# Fitting an antibody to an archaeal LSM protein

A phenylalanine sits on a strand of our target, an LSM domain-containing protein from Euryarchaeota, amid leucines and charged side chains. The binder is an antibody Fv.

Target sequence: MPAKRKYWDEFERNLGKLVEVHTFDGKVYRGFLSSYEEKHGNIYLERVKEKREIDGEERFEVVEGVGIAFRGHNVTRIIFLER

Starting design: VH: QVQLTESGPGLVAPSQSLSITCTVSGFSLTSYRDHWVRQPPGKGLEWLVVIGSSGSTHYNSALKSRLSISKDNSKSQVFLKMNSLQTDDTAMYYCARQFMDMYWGQGTTLTVSS VL: DIELTQSPATLSVTPGDSVSLSCRASQSVSQMLHWYQQKSHESPRLLIKYTDFRASGIPSRFSGSGSGTDFTLSINSVETEDFGMYFCQQSQQQPYTFGGGTKLEIK

Binder residues are labelled heavy or light, and numbering is sequential along each chain. Every structure and outcome here is computed, and none has been confirmed by experiment. Each round modifies the incumbent, the best design so far.

Round 1. Q: Heavy Arg33 and Gln98 lie near target Lys17, and light Phe53 rests against target Leu18, Phe32, Arg47 and Lys49. Are heavy Arg33Glu and Gln98Gly with light Phe53Asn likely to harm binding? A: Yes, severely, the prediction says. No reliable pose emerges, possibly because the aromatic packing is gone.

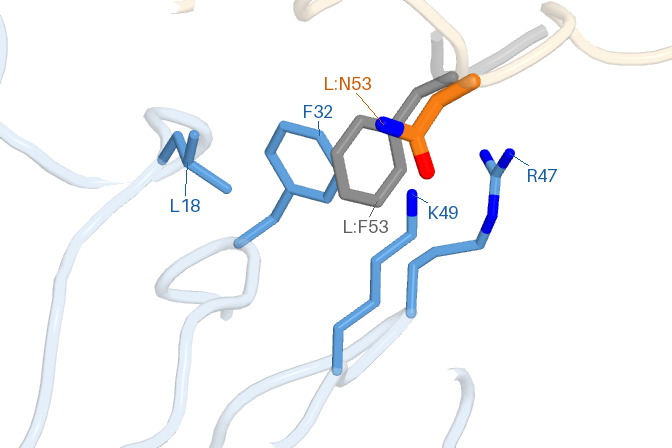
Light Phe53Asn overlaid on the incumbent's pose, with the old side chain gray, the new one orange, and target Leu18, Phe32, Arg47 and Lys49 blue. Here and below, any dashes link polar atoms that lie close in one sampled model; the description keeps to bonds found in a majority of the models.

Round 2. Q: Heavy Ser53 and Gln98 graze target Glu12 and Lys17 respectively, while light Tyr50 covers target Leu18 and Phe32 and hydrogen-bonds to target Glu82. What do heavy Ser53Asn and Gln98Lys with light Tyr50Trp do to binding? A: Predicted binding becomes much weaker, and the pose is uncertain. Tryptophan may fit the tyrosine's space poorly.

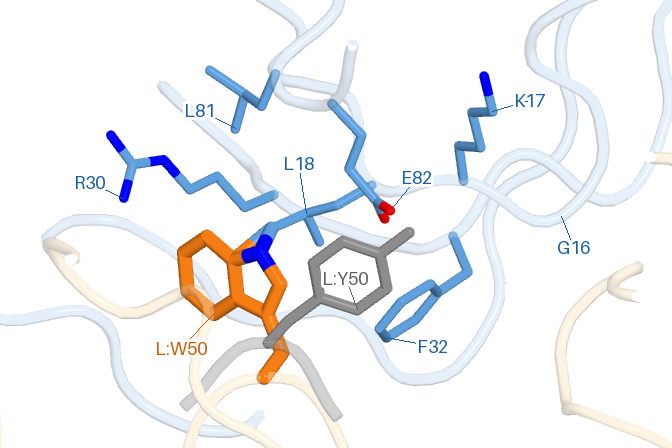
Light Tyr50Trp beside target Leu18, Phe32 and Glu82.

Round 3. Q: Would heavy Arg33Tyr, near target Lys17, and light Tyr50His, on target Leu18, Phe32 and Glu82, mature affinity? A: No, modelled affinity erodes. The histidine keeps those contacts and the new tyrosine hydrogen-bonds to target Lys17. Hydrogen bonds lost elsewhere, to target Glu12 and Arg47, may explain the decline.

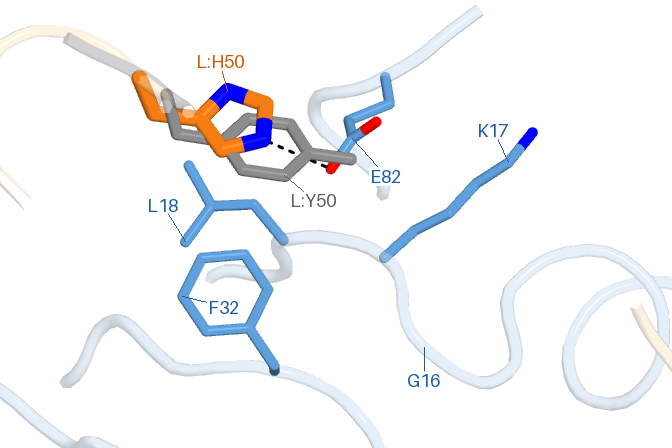
Light Tyr50His with target Leu18, Phe32 and Glu82.

Round 4. Q: Light Tyr50 and Phe53 share target Leu18 and Phe32. Are light Tyr50Lys and Phe53Gln likely to hurt? A: Yes, they are predicted to be very harmful, leaving no convincing pose. Flexible polar side chains probably cover this hydrophobic patch poorly.

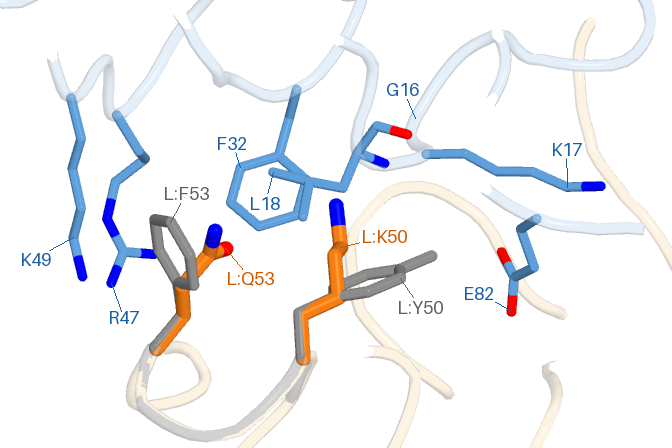
Light Tyr50Lys and Phe53Gln overlaid on the incumbent's pose, by target Leu18 and Phe32.

Round 5. Q: Heavy Arg33 neighbours target Lys17, light Tyr50 covers the hydrophobic patch, and light Asp52 forms a salt bridge with target Lys49. What follows from heavy Arg33Ser with light Tyr50Trp and Asp52Gly? A: Computed binding is far weaker, with no dependable pose. Disturbed packing and the missing acid could both contribute.

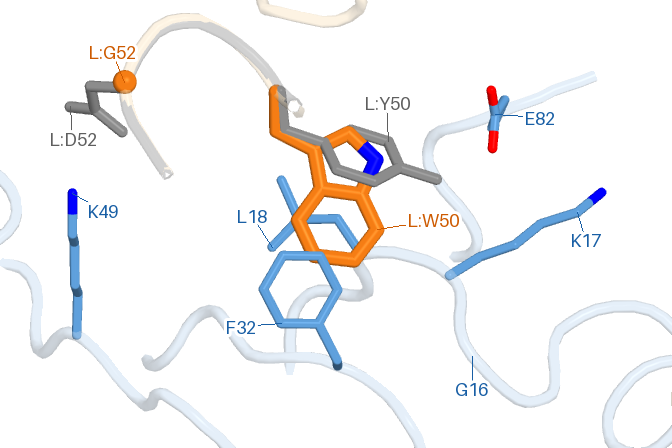
Light Tyr50Trp and Asp52Gly overlaid on the incumbent's pose, by target Phe32, Lys49 and Glu82.

Round 6. Q: Heavy Phe99 lies against target Leu15 and Gly16, and light Gln31 hydrogen-bonds to target Arg30. Would heavy Phe99Tyr with light Gln31Ile mature affinity? A: Yes, predicted affinity rises, and both replacements join the incumbent. The tyrosine keeps the same packing and the isoleucine only brushes target Leu18 and Arg30, so the contacts leave the gain unexplained.

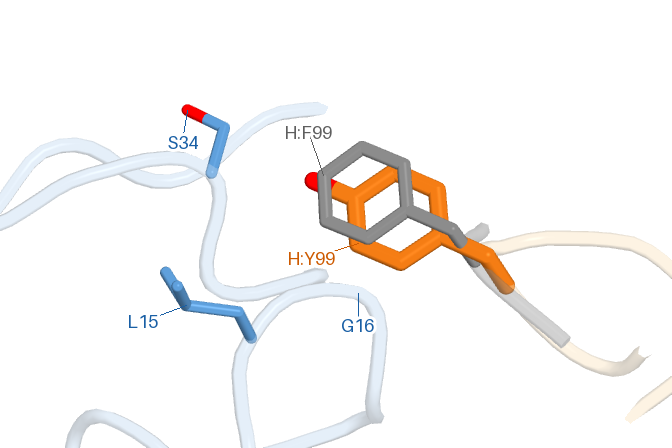
Heavy Phe99Tyr with target Leu15, Gly16 and Ser34.

Round 7. Q: Light Asp52 pairs with target Lys49, and light Tyr96 hydrogen-bonds to the backbone of target Arg83. Are light Asp52Tyr and Tyr96Glu likely to be harmful? A: Yes, binding is expected to suffer. The new tyrosine reaches target Arg30, Lys49 and Phe60, while the glutamate finds no lasting partner. The added contacts apparently cannot repay the lost salt bridge and hydrogen bonding.

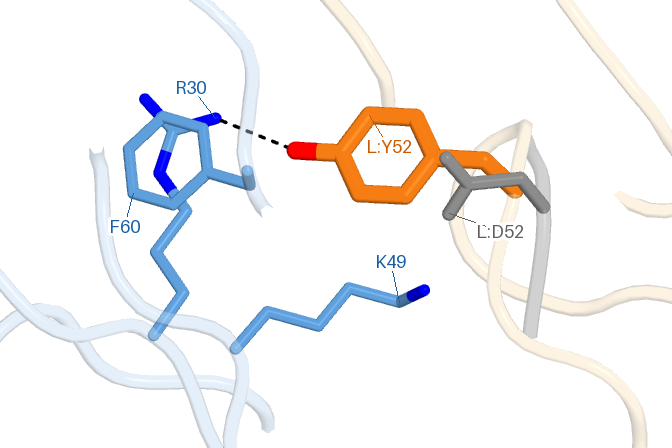
Light Asp52Tyr with target Arg30, Lys49 and Phe60.

Round 8. Q: Light Ser91 hydrogen-bonds to target Glu82, and light Gln92 skims target Arg83. How do light Ser91Asp and Gln92Arg affect binding? A: Modelled binding weakens. Acid now faces acid and arginine faces arginine, so repulsion is a plausible cause.

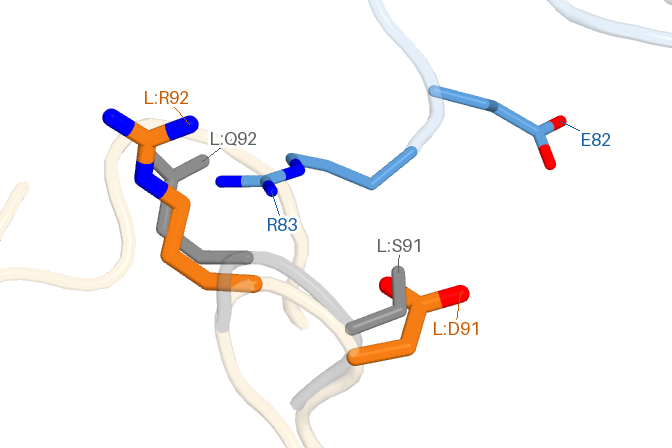
Light Ser91Asp and Gln92Arg beside target Glu82 and Arg83.

Round 9. Q: Would light Asp52Tyr, at the salt bridge to target Lys49, and light Phe53Glu, over target Leu18 and Phe32, count as affinity-maturing? A: No, computed affinity falls sharply, and the binder has no clear placement. Putting a charge on the hydrophobic patch is probably costly, as is giving up the bridge.

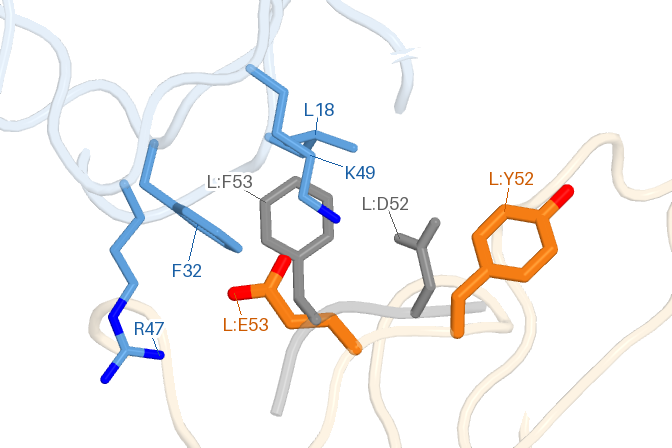
Light Phe53Glu and Asp52Tyr with target Leu18, Phe32 and Lys49.

Round 10. Q: Light Asp52 holds target Lys49, light Phe53 covers the patch, and light Arg54 makes a backbone hydrogen bond with target Arg47. Are light Asp52Trp, Phe53Met and Arg54Gln likely to damage binding? A: Yes, the predicted damage is large and the pose unresolved. Methionine's hydrophobicity may be no substitute for a flat ring, though its effect is not isolated.

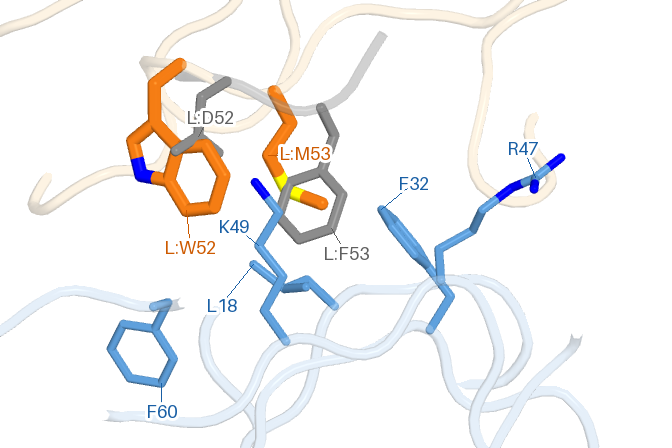
Light Phe53Met and Asp52Trp with target Phe32, Lys49 and Phe60.

Round 11. Q: Heavy Met100 touches target Gly16 and Phe32, light Met32 touches target Leu81 and Glu82, and light Ser30 has no stable partner. What consequence do heavy Met100Ile and light Ser30Lys and Met32Leu have? A: Predicted binding strengthens, and all three carry forward. The isoleucine adds packing against target Glu46 and Arg47, the leucine keeps the old contacts, and the lysine stays free. Heavy Asp101 gains a salt bridge to target Arg47, and heavy Arg33 hydrogen-bonds to the target backbone, suggesting a better-seated heavy chain.

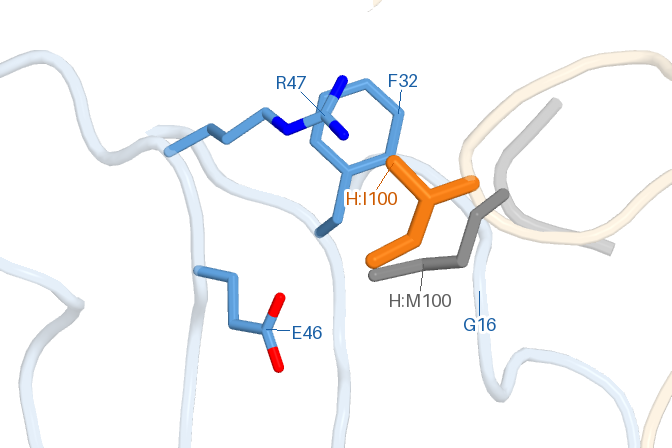
Heavy Met100Ile with target Gly16, Phe32, Glu46 and Arg47.

Round 12. Q: Heavy His58 makes no persistent contact, and heavy Gln98 now grazes target Glu82. Would heavy His58Asn and Gln98Glu mature affinity? A: Yes, modelled affinity improves, and the incumbent takes both. The asparagine stays free and the glutamate sits near the like-charged target Glu82, which hardly explains the gain. A backbone hydrogen bond between heavy Ile100 and target Gly16 appears, so the benefit may be indirect.

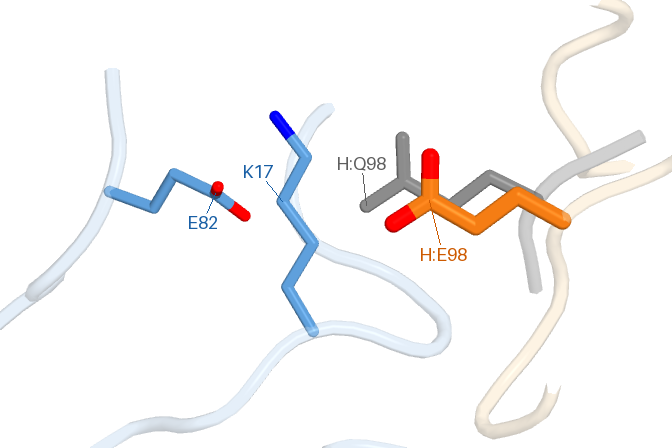
Heavy Gln98Glu with target Lys17 and Glu82.

Round 13. Q: Heavy Ile100 meets target Gly16, Phe32 and Arg47, while light Leu32 and Ser91 engage target Glu82. Are heavy Ile100Met and light Leu32Trp and Ser91His likely to hurt? A: Yes, a large loss is predicted. Methionine and tryptophan both pack broadly, but histidine drops the serine's hydrogen bond. Crowding around target Glu82 may outweigh the extra contact.

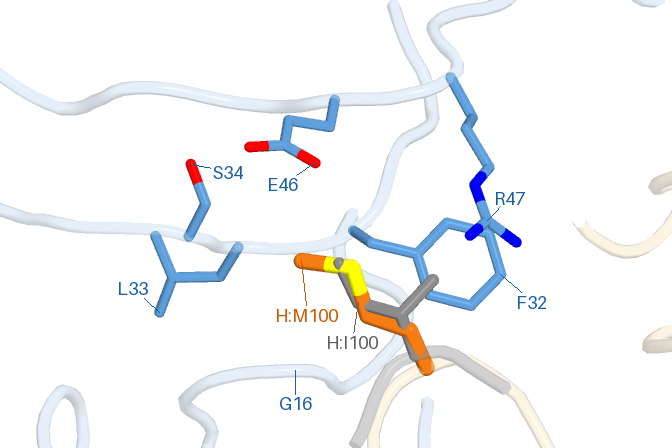
Heavy Ile100Met with target Gly16, Phe32, Ser34 and Glu46.

Round 14. Q: Light Leu32 and Tyr50 both touch target Glu82, and the tyrosine also covers the patch. What do light Leu32Tyr and Tyr50Asp do to binding? A: It becomes far weaker in the prediction, without a trustworthy pose. Aspartate probably sacrifices packing while repelling target Glu82.

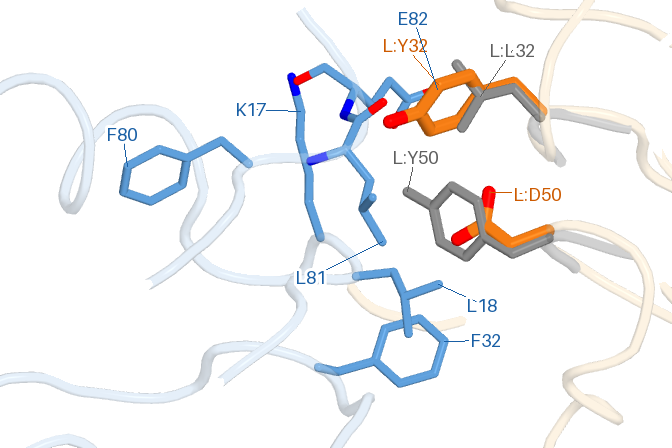
Light Tyr50Asp and Leu32Tyr overlaid on the incumbent's pose, by target Leu18, Phe32 and Glu82.

Round 15. Q: Heavy Met102 and light Thr51 lack regular target partners, and light Arg54 now only brushes target Arg47. Would heavy Met102Ile with light Thr51Val and Arg54Leu mature affinity? A: No, computed affinity stays about flat, and the incumbent stands. The new side chains remain peripheral, and contact shifts elsewhere seem to cancel.

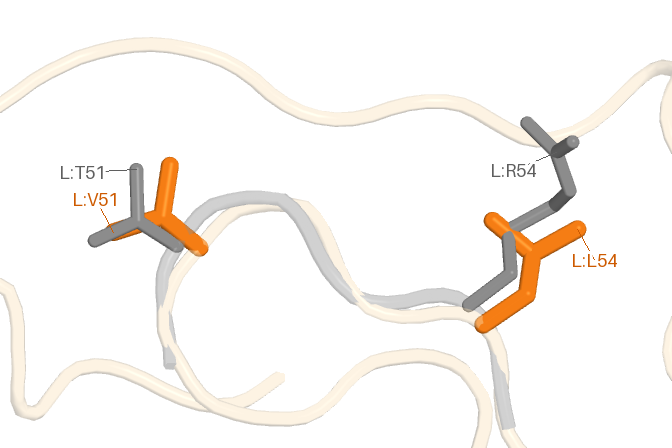
Close-up of light Arg54Leu and Thr51Val.

Round 16. Q: Neither light Gln93 nor light Gln94 holds on to the target. Are light Gln93Ser and Gln94Phe likely to be harmful? A: No, they are predicted to be roughly neutral, and neither is kept. The new residues also stay unengaged, which presumably explains it.

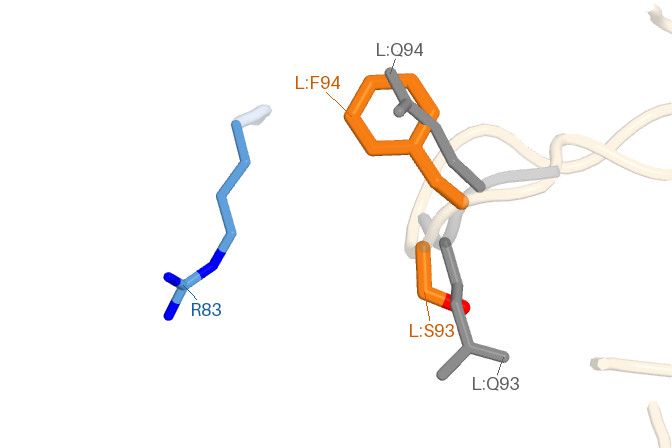
Light Gln94Phe and Gln93Ser with target Arg83.

Round 17. Q: Light Tyr50 and Phe53 still cover target Leu18 and Phe32, and light Ser56 skims target Arg47. What follows from light Tyr50Lys, Phe53Val and Ser56Val? A: Expected binding is much weaker, and no pose is well supported. Losing both rings is again the likeliest cause.

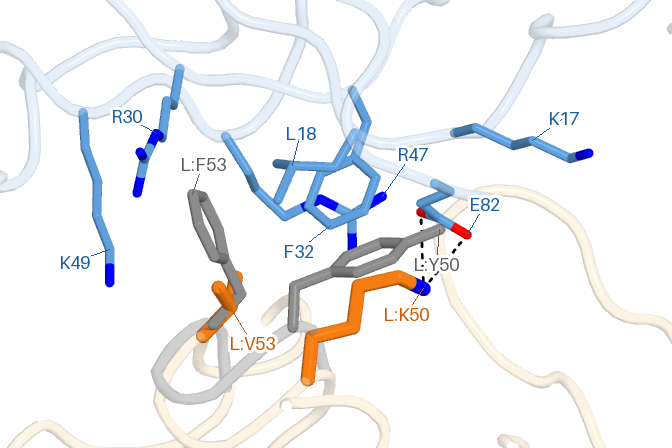
Light Tyr50Lys and Phe53Val with target Leu18, Phe32 and Glu82.

Round 18. Q: Would light Arg54Leu, at the edge of target Arg47, and light Gln94Phe, at an unengaged position, be affinity-maturing? A: No, predicted affinity holds about level, so the incumbent remains. The leucine and phenylalanine merely graze target Arg47 and Arg83 respectively, probably too lightly to matter.

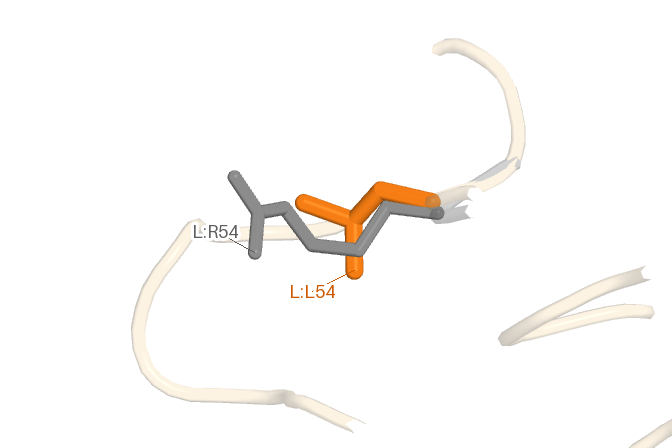
Close-up of light Arg54Leu.

The best design is the incumbent from round 12, carrying heavy His58Asn, Gln98Glu, Phe99Tyr and Met100Ile with light Ser30Lys, Gln31Ile and Met32Leu. Its interface is confidently modelled, and its predicted binding is far better than the starting design's.

Final design: VH: QVQLTESGPGLVAPSQSLSITCTVSGFSLTSYRDHWVRQPPGKGLEWLVVIGSSGSTNYNSALKSRLSISKDNSKSQVFLKMNSLQTDDTAMYYCAREYIDMYWGQGTTLTVSS VL: DIELTQSPATLSVTPGDSVSLSCRASQSVKILLHWYQQKSHESPRLLIKYTDFRASGIPSRFSGSGSGTDFTLSINSVETEDFGMYFCQQSQQQPYTFGGGTKLEIK

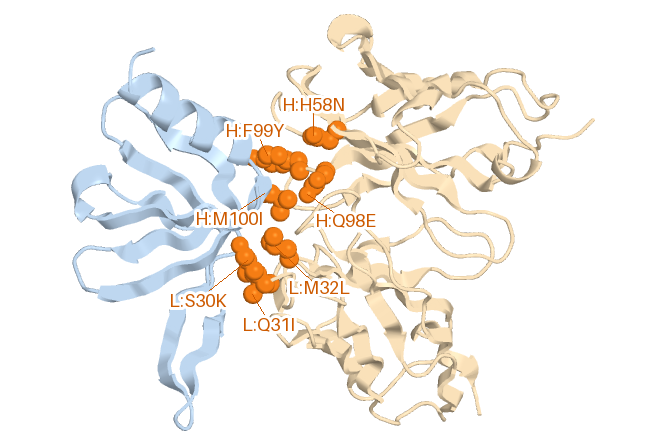
The final complex, with the target pale blue, the binder pale orange and side chains that differ from the start as orange spheres.

What does this target want? The predictions favor aromatic rings over target Leu18 and Phe32, supplied by light Tyr50 and Phe53. Every variant replacing either fares worse, although always alongside other replacements. Around that core they favor matched polar partners: light Asp52 for target Lys49, heavy Asp101 for target Arg47, and the small light Ser91 for target Glu82, with a modest hydrophobic residue such as light Leu32 nearby.

On the heavy chain, the favored combination puts heavy Tyr99 against target Leu15 and Gly16, and heavy Ile100 against target Gly16, Phe32 and Arg47, though no replacement earns the credit alone. The predictions argue against stripping the light-chain rings, abandoning the bridge to target Lys49, or pressing bulk or like charge from the light chain against target Glu82. The replacements tried at peripheral positions, such as light 93 and 94, make little difference.